User: The target is the DUF5666 domain-containing protein from Nitrospirota.

Target sequence: MPTIWGHLEKVDELLAPSPHVQVRTFLPGGIVIRVRAYIGAQTLIARGTDAVDVSDLREGEFVEVSYRQGKEGRLNAVTIYVRPEQTVGG

Starting binder: SALEARILLLARQLVRSMETAPNMISIRVKGSGLGGRYAKFAEHSDADKERIRAAVLQEVRPELEYEAALAELQ

Here is the predicted structure of the unmutated complex.
């Protein structure tokens, strides 16, 4: 199951038919990537060991997102963990 | 190194995701040829899609592309 990390660029929790997050990540060579992942009823969102709601997420927070392919070419978030950035490199 | 291994895994996962969900992933590659355009993978031209694949995969196999170029010069 793919797992990515980066900074939340946008959290869309209101009025959208399907809530989602956008995570911005950088690869070497000047590559900038933004991934949109949709949030469902079974998506786990946590800060440390505490489960939180999508409304608790803030733009700019560092996250680790695991996702799977969904219907209609969408990506569905399975887990969203808010983490200190240093935990990704080691 | 462990960091290089994680970046390689990230790059492989992103290429696969761009192919299966091209409207969910936006990408920009700085440098000549791509103009720095930041758009959904689905919205890039076929030529730019090919360059994007190569650029992202280059983080995984830079030696392979270098060696292929050298072989063409011989």
């Amino acid at each position: 199951m793919p797992t990515i990390w980066g900074h939340l660029e946008k959290v869309d929790e209101l009025l959208a038919p399907s809530p989602h997050v956008q995570v911005r990540t950088f690869l070497p060579g000047g590559i900038v990537i933004r991934v949109r992942a949709y949030i469902g009823a079974q998506t786990l969102i946590a800060r440390g060991t505490d489960a939180v709601d999508v409304s608790d997420l803030r733009e700019g927070e560092f996250v680790e997102v695991s996702y799977r392919q969904g219907k209609e070419g969408r990506l569905n978030a399975v887990t969203i963990y808010v983490r200190p950035e240093q935990t990704v490199g080691g | 190194s462990a960091l290089e291994a994680r970046i390689l895994l990230l790059a492989r996962q992103l290429v696969r995701s761009m192919e299966t969900a091209p409207n969910m992933i936006s990408i920009r590659v700085k440098g000549s040829g791509l103009g720095g355009r930041y758009a959904k993978f689905a919205e890039h031209s076929d030529a730019d899609k090919e360059r994007i694949r190569a650029a992202v995969l280059q983080e995984v196999r830079p030696e392979l592309e270098y060696e292929a170029a050298l072989a063409e010069l011989q």

Every structure and outcome here is predicted rather than measured. What do the binder edits M24->N and R28->Y do together?

Expert: This mutant scores below the start, which remains the template. Binder loop residue 24 gains a hydrogen bond to target G73 but stops packing against target Y38, R74 and L75, while binder 28 keeps its contacts. Lost packing may be the cost, though neither edit is isolated.

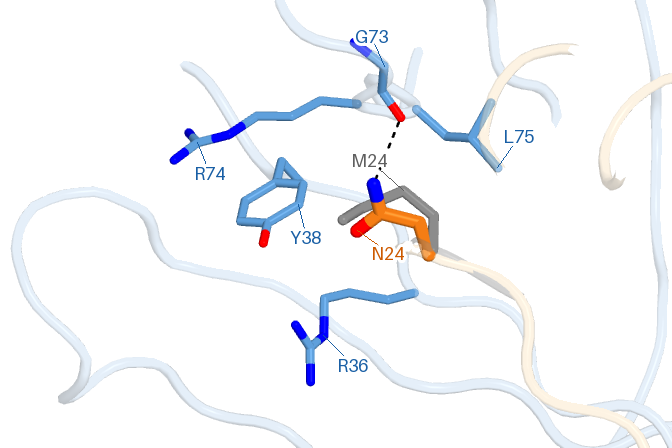
M24->N, old side chain gray and new orange, with target R36, Y38, G73, R74 and L75 in blue. In every panel, a dashed line is a polar contact in that particular model; the description keeps to bonds found in a majority of the models.

User: What about D46->E?

Expert: It scores level with the template, which stays. Neither acid at this helix 2 position makes lasting contact with the target.

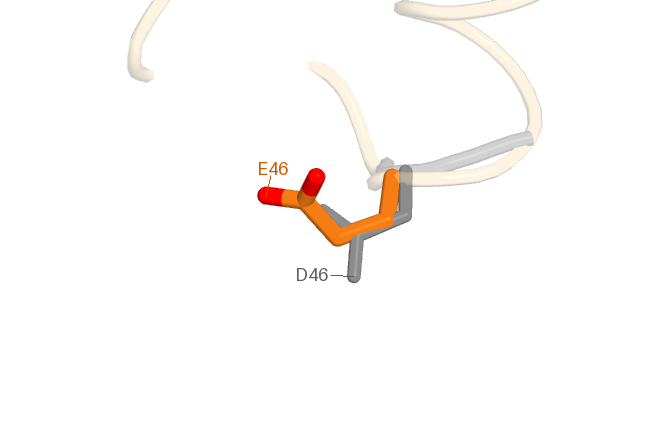
D46->E, with no target residue nearby.

User: And S26->T?

Expert: The modelled interaction gets much stronger, making this the template. The binder's strand residue keeps its backbone hydrogen bond with target R34 but loses its other contacts there. The binder shifts, bringing its L10, L14 and M18 against target P2, Y67 and I33, respectively, while L10 leaves target I4 and L27. Threonine suits strands, but the local contacts don't explain the gain.

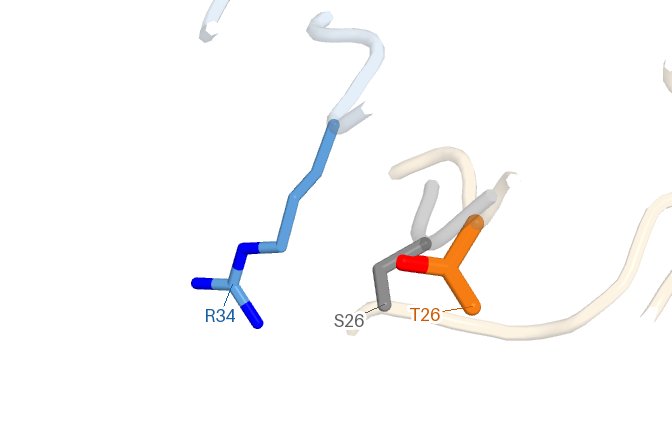
S26->T beside target R34.

User: How does L9->R fare?

Expert: The calculation has no real preference, so the template stands. Neither side chain at this helix 1 site steadily engages the target.

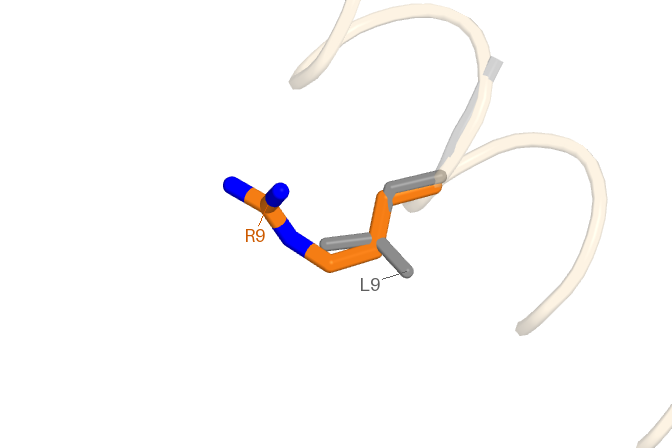
L9->R, with no target residue in range.

User: What happens with A55->W?

Expert: It is heavily disfavored by the calculation and is dropped. In binder helix 2, alanine nestles against target L27; tryptophan only grazes target G29 and I31. The binder moves, and its L14 and M18 leave target Y67 and I33, suggesting that the ring lacks room.

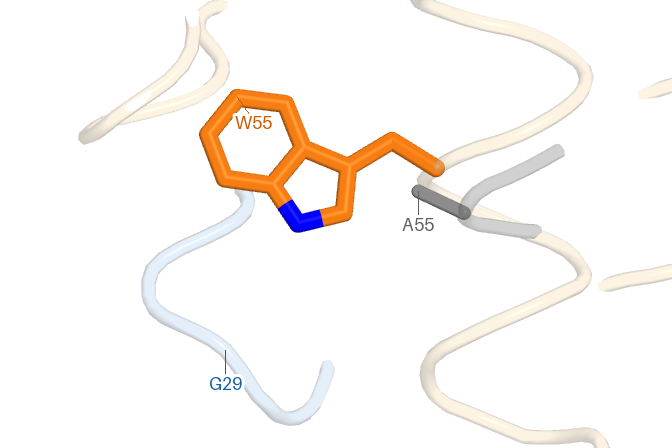
A55->W near target G29, with the old binder overlaid on the new pose.

User: And N23->D with L73->N?

Expert: The modelled interaction hardly changes, and neither edit is kept. Both binder loop positions lack stable target contacts before and after.

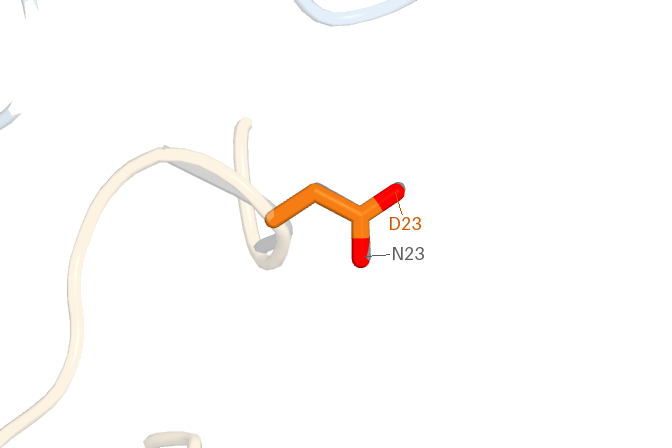
N23->D, with no target residue close by.

User: What about L73->N alone?

Expert: It roughly ties with the template in silico and is set aside. Hydrophobic or polar, this loop residue finds no regular partner on the target.

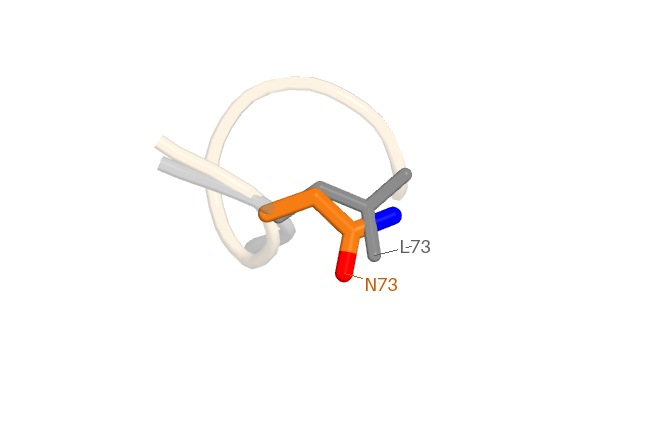
L73->N, with no target residue near enough to show.

User: How about L14->G with E63->H?

Expert: This mutant scores far below the template and is discarded. In the template, binder L14 in helix 1 touches target Y67, while binder E63 in helix 2 lies against target W5 and forms a salt bridge with target R83. The mutant cannot be placed reliably. Lost packing, a helix loosened by glycine or the missing charge pair could each contribute.

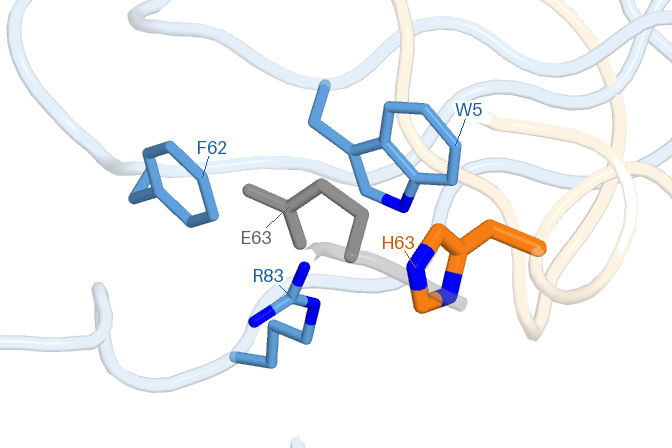
E63->H overlaid on the template's pose, with target W5, F62 and R83.

User: What do T26->S and E59->L do?

Expert: The pair outperforms the template in silico and replaces it. Binder 26 keeps its backbone bond to target R34. In binder helix 2, E59 touches target L27, whereas L59 also reaches target W5 and T25; leucine probably suits this largely nonpolar patch better than a charge does. Since serine is restored, E59->L alone accounts for the gain over the starting design.

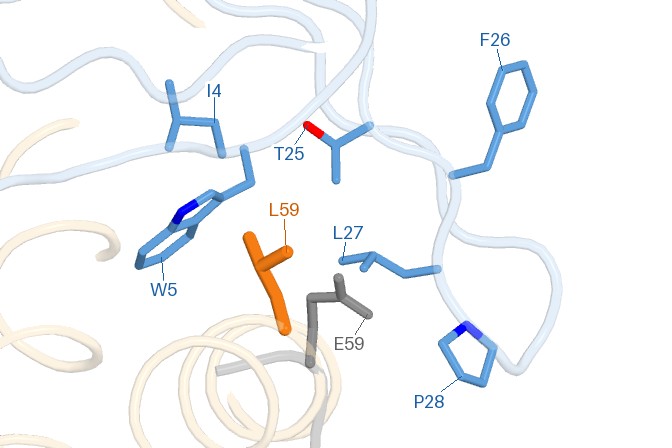
E59->L among target I4, W5, T25, F26, L27 and P28.

User: And M24->Y?

Expert: It scores about the same, so the template keeps methionine. Tyrosine preserves the loop's packing against target R36, Y38, R74 and L75 and adds target G73. Either large side chain seems able to cover this surface.

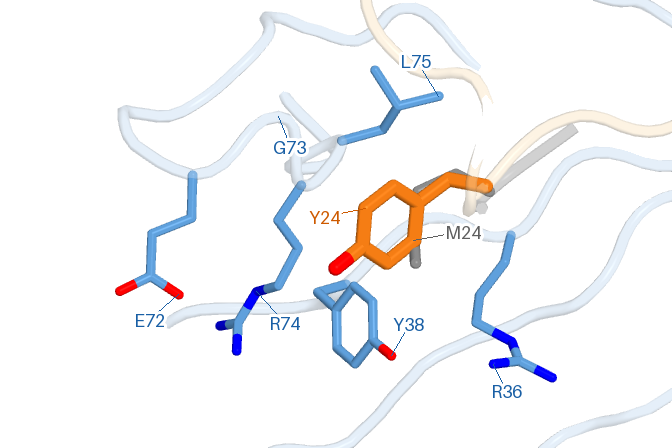
M24->Y with target R36, Y38, G73, R74 and L75.

User: What does A55->L do?

Expert: The modelled interaction gets much weaker, and alanine stays. Binder A55 fits against target L27 and I31, but leucine merely brushes I31. The binder shifts, pulling its L14 and M18 off target I4 and I33. As with tryptophan, bulk appears to outweigh any hydrophobic benefit.

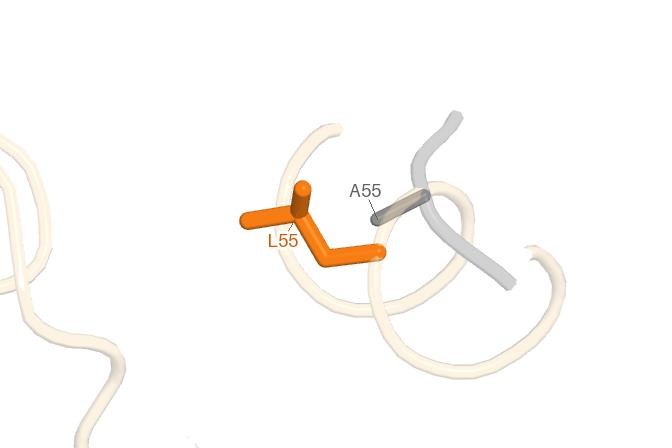
A55->L, with the old binder overlaid on the new pose and no target residue nearby.

User: How do L59->M and Y66->N fare?

Expert: The calculation rates them about even with the template, which is retained. In binder helix 2, methionine keeps leucine's contacts and adds target I4, while residue 66 touches target Q86 either way. Position 59 seems to accept another hydrophobic side chain of similar size.

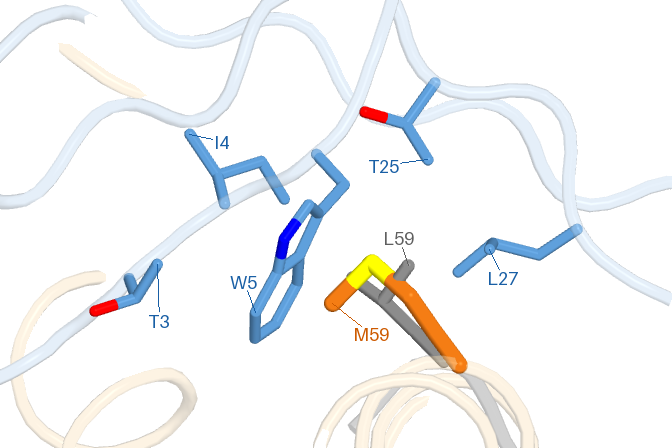
L59->M among target T3, I4, W5, T25 and L27.

User: What about A55->R?

Expert: It underperforms in silico and is not adopted. Arginine trades alanine's packing against target L27 and I31 for a hydrogen bond to the backbone of target G29. The binder is displaced again, and its I25 leaves target V35. Aromatic, aliphatic and charged replacements all move it, which points to size as the problem.

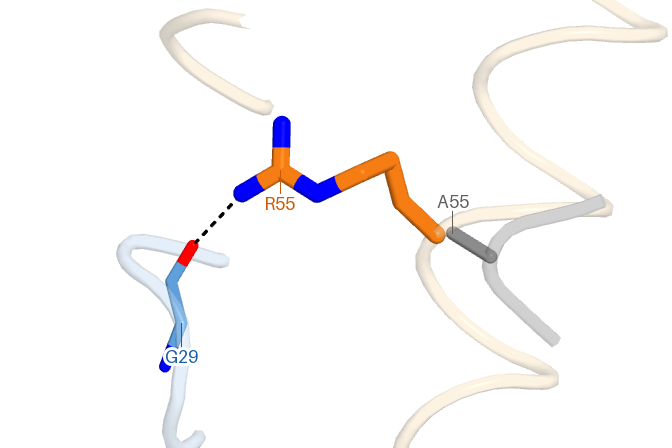
A55->R near target G29, with the old binder superimposed on the new pose.

User: And S17->K with I52->E?

Expert: The calculation strongly disfavors this mutant, so the template holds. Binder S17 in helix 1 hydrogen bonds to and rests against target Y67, while binder I52 in helix 2 skims target I31. With both edits, no dependable pose emerges. Lysine may crowd the tyrosine, or glutamate may be unwelcome beside a nonpolar residue; their effects can't be separated.

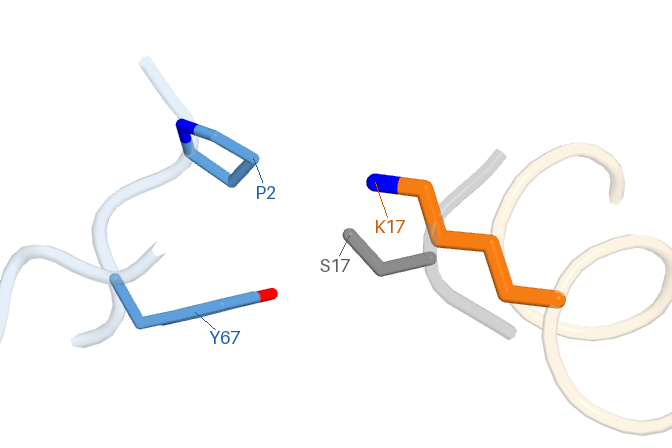
S17->K beside target P2 and Y67.

User: What happens with E63->W?

Expert: It scores below the template, and glutamate is kept. Tryptophan still contacts target W5 and adds target Q86, but gives up the salt bridge to target R83. Binder R51 also loses its hydrogen bond to target G29. The new packing apparently cannot make up for these polar contacts.

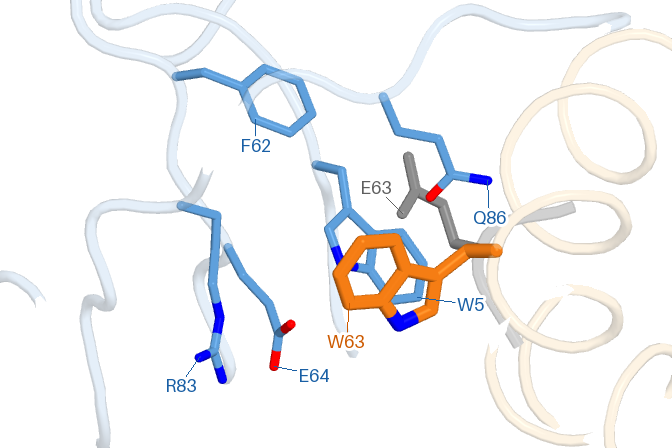
E63->W with target W5, F62, E64, R83 and Q86.

User: How about R28->I with R51->E?

Expert: This mutant underperforms by a wide margin in silico and is not carried forward. Binder strand residue 28 keeps its backbone bond and packing with target V32, but residue 51 in helix 2 loses its hydrogen bond to the backbone of target G29, and the binder repositions. Glutamate cannot donate that bond as arginine can, a plausible cause, though neither edit is tested alone.

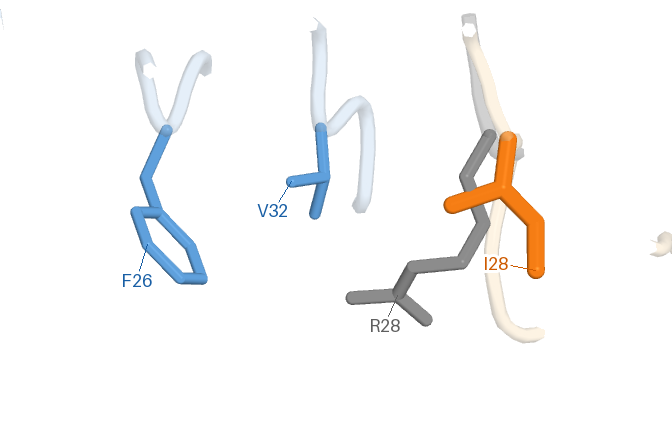
R28->I beside target F26 and V32.

User: Which design comes out best, and what does this target want?

Expert: The best differs from the start only by E59->L and scores far above it: SALEARILLLARQLVRSMETAPNMISIRVKGSGLGGRYAKFAEHSDADKERIRAAVLQLVRPELEYEAALAELQ

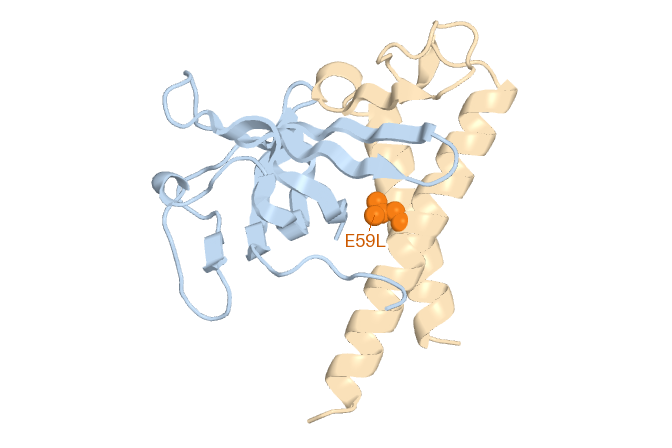
The whole final complex, target pale blue and binder pale orange, with the E59->L side chain as orange spheres.

The predictions favor a binder whose residues 24, 26, 28 and 30 pair through their backbones with target R36, R34, V32 and G30, with hydrophobic binder I25, I27 and V29 against target V35, I33 and I31. Binder 24 appears to suit a large side chain such as methionine or tyrosine. Serine and threonine at 26 both occur in favored designs.

In the binder's helices, the predictions favor leucine or methionine at 59 against target W5, T25 and L27, a small alanine at 55, and glutamate at 63 facing target R83. They also support keeping binder L14 for packing and S17 and R51 for hydrogen bonds, though that evidence comes from paired edits. The edits at binder 9, 23, 46 and 73 make little computed difference. The clearest things to avoid are bulk at 55 and trading the salt bridge at 63 for an aromatic ring.